Student: The target is a phage tail protein from Actinomycetes, possibly a single domain of it.

Its sequence is: MLWKAGSMQLIDSEGHGVELRIVGYQFPDAADLRIRRSWLVIEGSAYSPQGDWPFRWQAMTPPEAVALKQWLQRVANVLVGGERPITQLRFTEPNLALSFDTSEAEPIELSISLDLEFSPPWQRRTRAGNPYVVSCRLTGGSISAAASEWATEIEPYPG

The starting design, an 88-residue minibinder, is: GFNFFNGLFMLDNEDFFGGEDGAPTEEEVEAAAKALAELIKEYLEFAKNATPEDRKDLKDAKDFVKNQVRMLGTMIKFYEEGEARKAQ

Where does the binder sit?

Tutor: Its fourth helix lies across a site made mostly of loops, running from target Phe27, Ile35 and Trp39 to Arg90, Thr92 and Glu93. All the structures and changes in binding here are computed, and none is confirmed by measurement.

Student: Trial 1 is Asn67→Gly in helix 4, where the asparagine hydrogen-bonds to target Gln26 and rests against Trp39. What happens?

Tutor: Predicted binding is reduced, and the variant cannot be placed reliably. Glycine probably costs both the side chain's contacts and some helix stability.

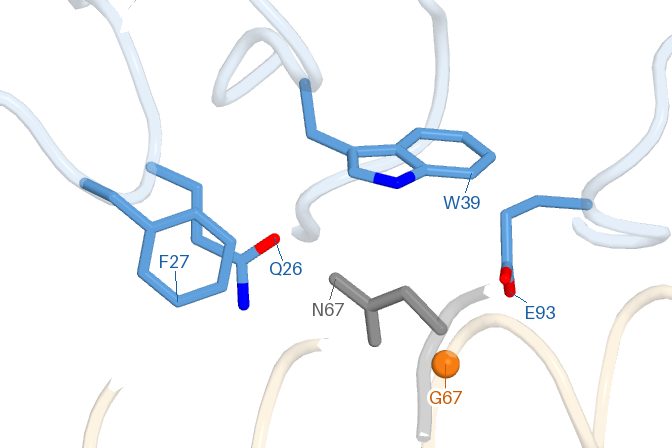
Asn67→Gly near target Gln26, Phe27, Trp39 and Glu93, with the old side chain gray, the new one orange and target residues blue. Here and below, any dashes link polar atoms that lie close in one sampled model; the text counts only contacts that most of the models share.

Student: Trial 2 is Glu42→Asp in helix 3. The glutamate forms a salt bridge with target Arg34, close to the like-charged Asp32.

Tutor: It comes out behind in the prediction, with an uncertain pose. Aspartate keeps the charge but is shorter, so it may reach the arginine less well.

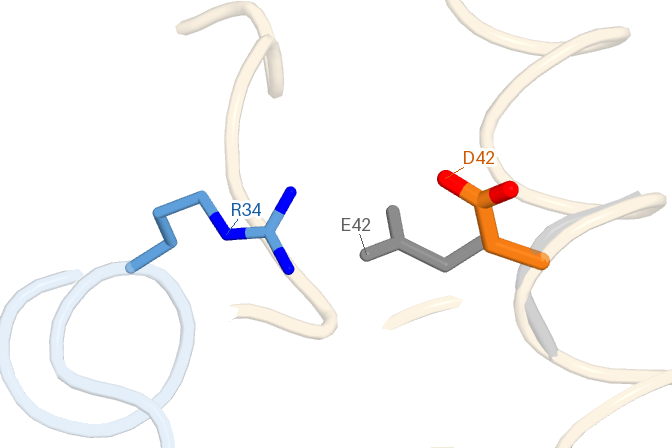
Glu42→Asp beside target Arg34, with the variant laid onto the earlier pose.

Student: In trial 3, Glu81→Pro replaces a helix 4 residue that pairs with target Arg90. How does it fare?

Tutor: It is predicted to be strongly deleterious, so the start remains the running best. No dependable pose emerges, but proline cannot form the salt bridge and probably distorts the helix.

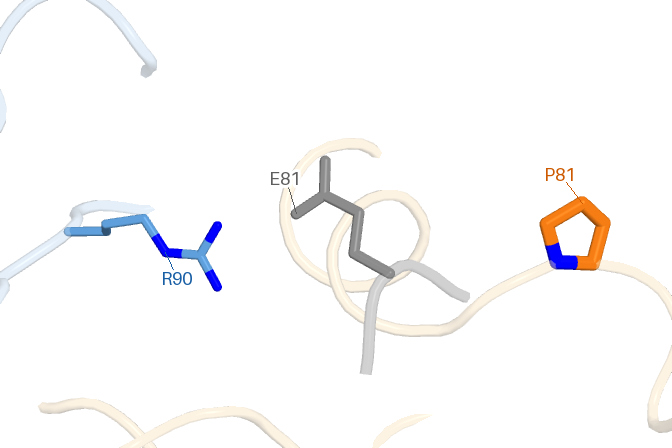
Glu81→Pro beside target Arg90, with the variant laid onto the earlier pose.

Student: Trial 4 combines Phe4→Tyr in helix 1, Gly19→Arg in a loop and Phe78→Tyr in helix 4. Of these, only Phe78 has a steady contact, with target Arg90.

Tutor: The modelled interface improves, and all three are carried forward. Tyr4 meets target Ile35, Arg19 grazes target Ile86, and Tyr78 stays on target Arg90 while hydrogen-bonding to the Phe91 backbone. Binder Phe2 gains target Ile35 and binder Phe17 gains target Arg90 and Phe91, while binder Phe16 leaves target Glu64. No single substitution can take the credit.

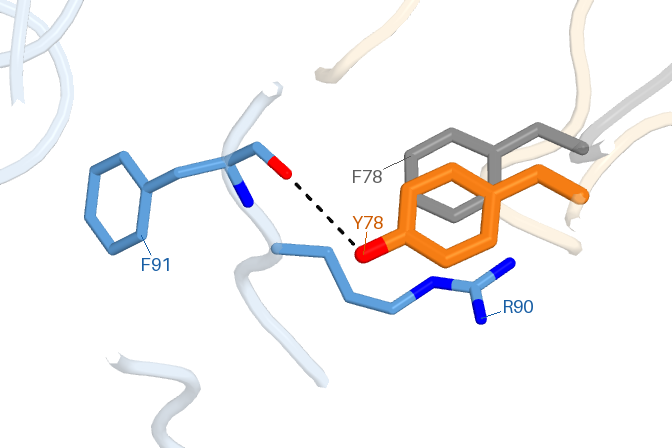
Phe78→Tyr with target Arg90 and Phe91.

Student: What about trial 5, Asn67→Trp, at the position touching target Gln26 and Trp39?

Tutor: This variant is predicted to bind more weakly than the running best. Tryptophan spreads over target Gln26, Trp39, Trp57, Gln58 and Glu93, but the hydrogen bond is gone. Binder Arg70 also loses its packing against target Trp57 and Glu93 and its hydrogen bond to Asn95, suggesting that the ring crowds it out.

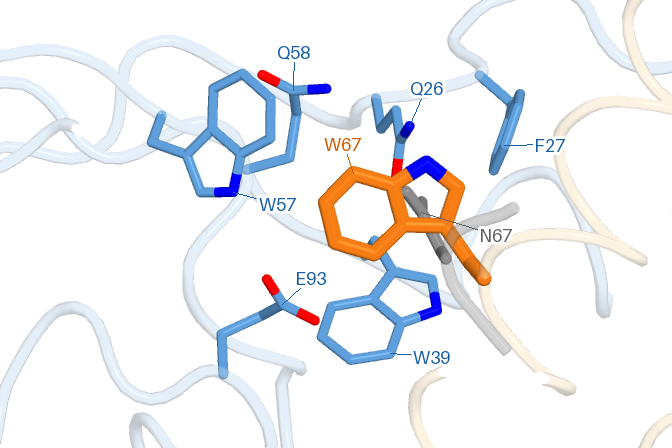
Asn67→Trp among target Gln26, Trp39, Trp57, Gln58 and Glu93.

Student: Trial 6 is Lys77→Gln in helix 4. The lysine only brushes target Gly129.

Tutor: Predicted binding is essentially unchanged, and the lysine stays. Glutamine makes no lasting contact, so this position seems to contribute little.

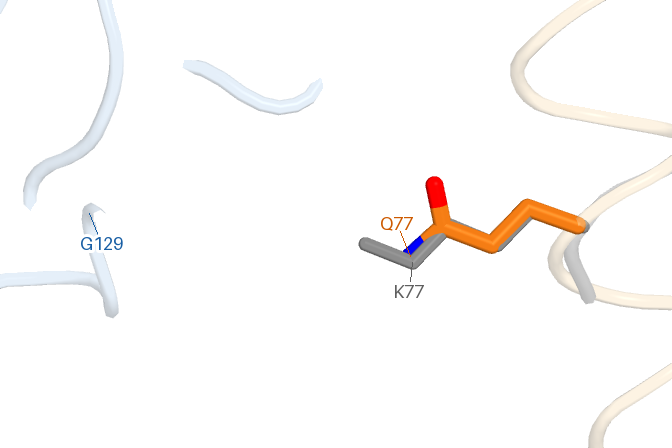
Lys77→Gln near target Gly129.

Student: Trial 7 brings Phe2→Leu, Leu11→Ile and Asn67→Glu. Phe2, in a loop, lies on target Ile35; Leu11, in helix 1, skims target Pro63 and Thr92; and Asn67 contacts target Gln26 and Trp39.

Tutor: The combination comes out far behind in the prediction, with no trustworthy placement. A negative charge near target Glu93 may be unfavorable, though the three effects cannot be separated.

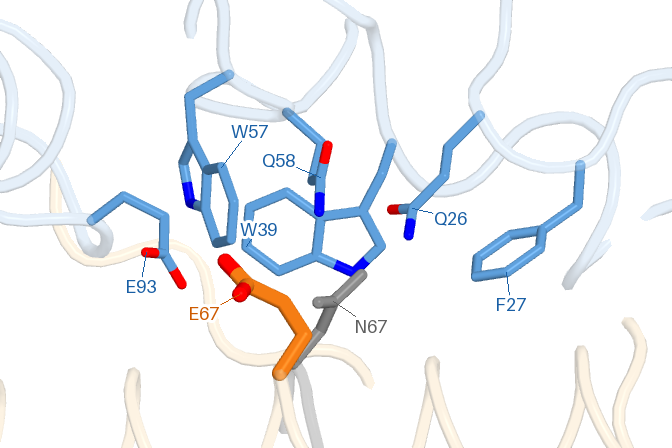
Asn67→Glu laid onto the earlier pose, near target Gln26, Trp39 and Glu93.

Student: And trial 8, Asn67→Phe, again replacing the hydrogen-bond partner of target Gln26?

Tutor: The modelled interface deteriorates. The ring touches the same target residues as tryptophan does and likewise lacks the hydrogen bond. Broader contact apparently cannot replace a small, well-placed amide.

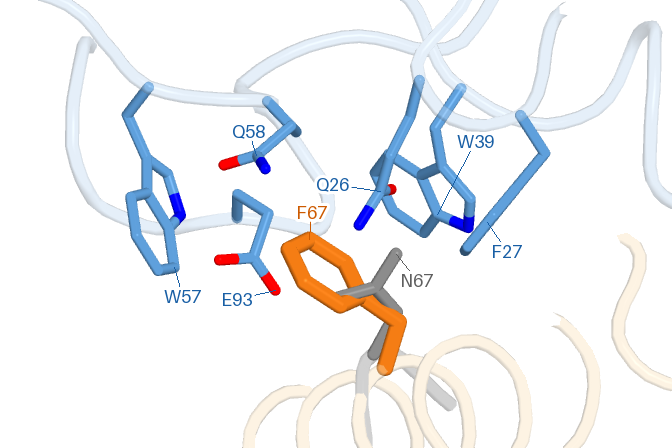
Asn67→Phe among target Gln26, Trp39, Trp57, Gln58 and Glu93.

Student: Trial 9 is Glu14→Leu in helix 2. The glutamate pairs with target Arg74 in the starting design, but has no steady partner in the running best.

Tutor: Predicted binding is improved, and this becomes the running best. Leu14 settles against target Thr92, and binder Leu11 gains target Trp39. Binder Phe2 leaves target Ile35, and binder Met10 and Phe64 leave target Ser38. A nonpolar side chain probably covers the threonine's methyl group more readily than a charged one, which prefers water.

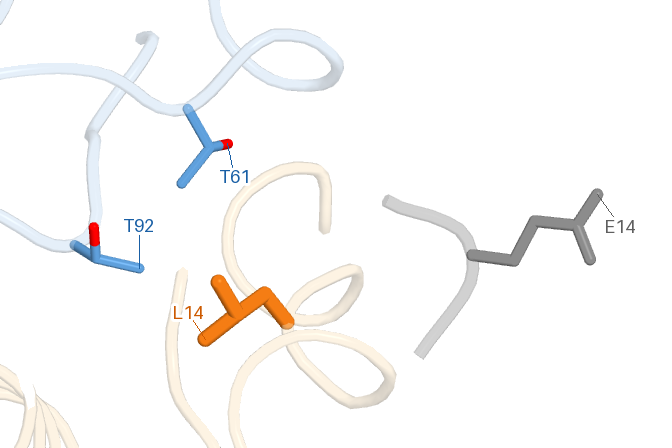
Glu14→Leu near target Thr61 and Thr92, with the old binder laid onto the new pose.

Student: Trial 10 has Phe17→Ile, Phe64→Met and Glu81→Met. Phe17, in helix 2, covers target Arg90, Phe91 and Thr92. In helix 4, Phe64 sits among target Phe27, Ile35 and Trp39, and Glu81 pairs with target Arg90.

Tutor: Together they are predicted to be deleterious. Met64 keeps the same partners, but Ile17 retains only target Thr92, Met81 hardly reaches target Arg90, and the binder's Gly22 backbone loses its hydrogen bond to that arginine. A looser hold around the arginine is a plausible cause, though no substitution is isolated.

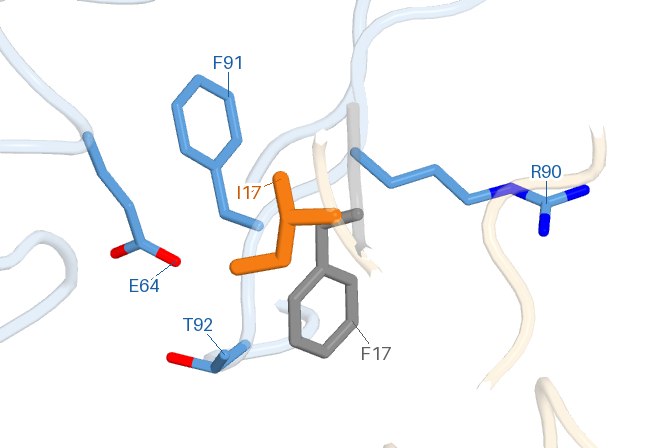
Phe17→Ile with target Glu64, Arg90, Phe91 and Thr92.

Student: Trial 11 puts Asn67→Ile, Arg70→Met and Met71→Tyr into helix 4. Asn67 has its usual partners, and Met71 touches target Thr92. Arg70 forms salt bridges with target Glu93 and Glu117, hydrogen-bonds to Asn95 and leans on Trp57.

Tutor: Predicted binding is sharply reduced, and the pose is too uncertain to read new contacts. Removing the amide and the positive charge probably dismantles a polar network, although the bulkier tyrosine could also contribute.

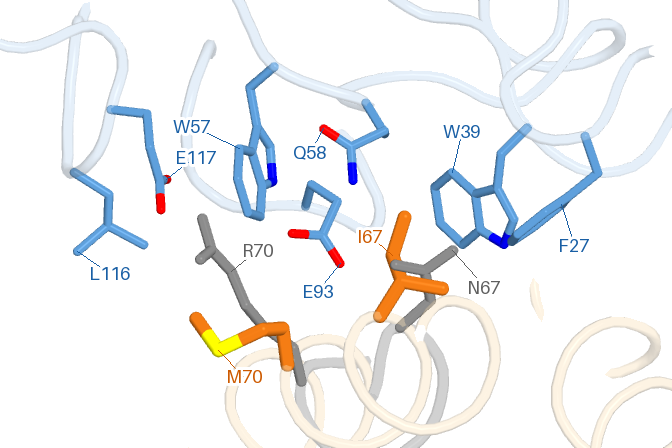
Arg70→Met and Asn67→Ile near target Trp39, Trp57, Glu93 and Glu117.

Student: Trial 12 is Tyr78→Phe. In the current running best, the tyrosine lies against target Arg90 without a steady hydrogen bond. Does the hydroxyl matter?

Tutor: Its removal is predicted to be neutral, and the tyrosine stays. Phenylalanine rests on the same arginine, so the ring seems sufficient in this setting.

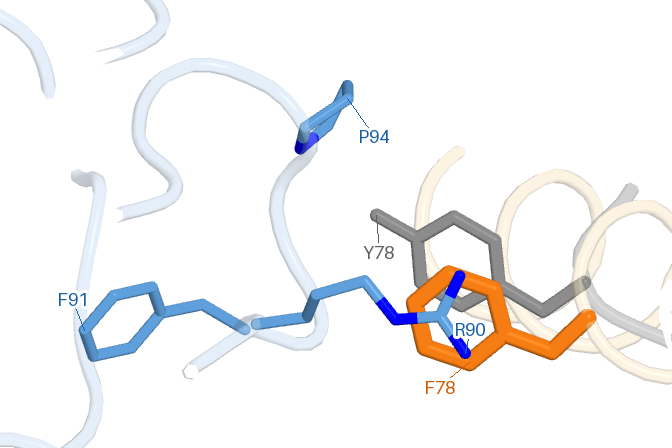
Tyr78→Phe with target Arg90, Phe91 and Pro94.

Student: How about trial 13, Tyr4→Leu, where the tyrosine touches target Ile35?

Tutor: It comes out about level in the prediction and is not kept. Leu4 contacts target Asp32, also through a backbone hydrogen bond. Binder Phe2 gains target Ala31 and Asp32, and binder Phe5 gains target Ile35, while binder Leu8 loses target Arg34 and Ile35. The gains and losses may cancel.

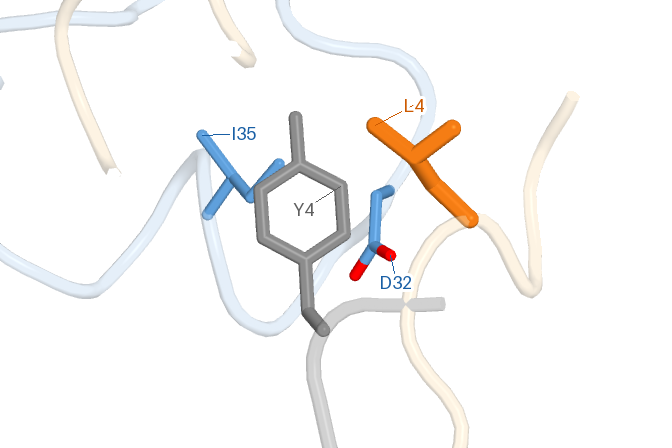
Tyr4→Leu near target Asp32 and Ile35, with the old binder laid onto the new pose.

Student: Trial 14 is Phe17→Leu, replacing the ring that covers target Arg90, Phe91 and Thr92.

Tutor: This design is predicted to bind more tightly and becomes the running best. Leucine keeps those partners, the binder's Asp21 backbone gains a hydrogen bond to target Arg90, and binder Tyr78 regains its bond to the target Phe91 backbone. The smaller side chain may let its neighbors settle closer. Isoleucine, branched nearer the backbone, covers less of this patch in trial 10, though other substitutions accompany it there.

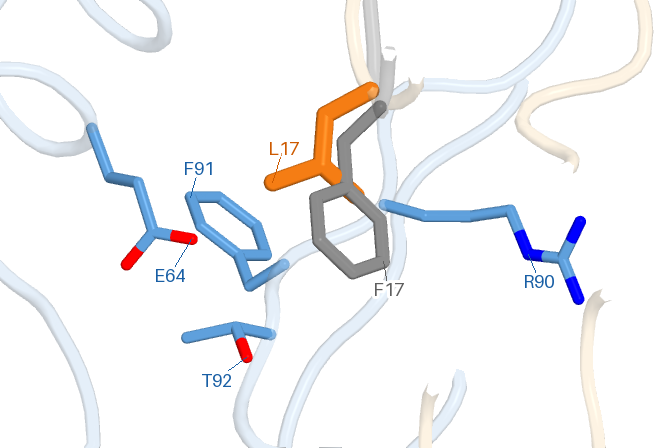
Phe17→Leu with target Glu64, Arg90, Phe91 and Thr92.

Student: Trial 15 combines Asp63→Glu, Tyr78→Gln and Glu81→Asp in helix 4. Asp63 rests on target Phe27, Tyr78 contacts target Arg90 and Phe91, and Glu81 pairs with that arginine.

Tutor: The modelled interface deteriorates greatly. Glu63 still touches target Phe27, but Gln78 only grazes target Arg90 and Asp81 has no steady partner. Binder Asp21 loses its bond to the arginine, and binder Leu8 leaves target Ile35. Losing the ring and the salt bridge together probably matters most, but their shares are unknown.

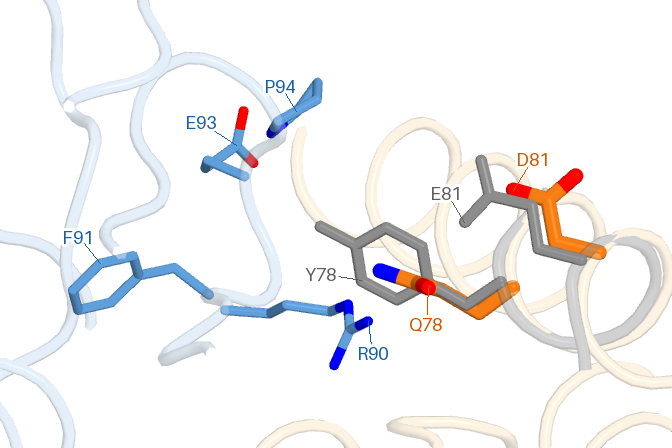
Tyr78→Gln and Glu81→Asp near target Arg90, Phe91, Glu93 and Pro94.

Student: Which design is best overall?

Tutor: The one from trial 14, which comes out far ahead of the start in the prediction and has a confidently modelled interface. It carries Phe4→Tyr, Glu14→Leu, Phe17→Leu, Gly19→Arg and Phe78→Tyr.

Its sequence is: GFNYFNGLFMLDNLDFLGREDGAPTEEEVEAAAKALAELIKEYLEFAKNATPEDRKDLKDAKDFVKNQVRMLGTMIKYYEEGEARKAQ

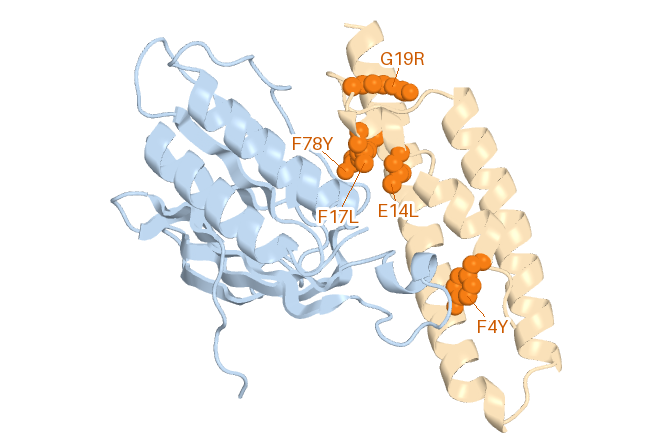
The final complex, with the target pale blue, the binder pale orange and the side chains that differ from the start as orange spheres.

Student: So what does this target want from a binder?

Tutor: The predictions favor leucines at binder positions 14 and 17, against the target stretch from Arg90 to Thr92. Around that arginine they favor an aromatic ring at binder position 78 and a glutamate at 81, with backbone hydrogen bonds from binder Asp21 and Gly22.

Elsewhere, they favor the small amide of Asn67 beside target Gln26 and the reach of Glu42 over aspartate. The best model also keeps positive Arg70 by target Glu93 and Glu117, and nonpolar Leu11, Phe64 and Met71 around target Trp39, though none of these is varied alone. Binder positions 4 and 77 appear more tolerant.

The predictions argue against glycine or large rings at position 67, proline at 81, and combinations that strip away the partners of target Arg90 or Glu93.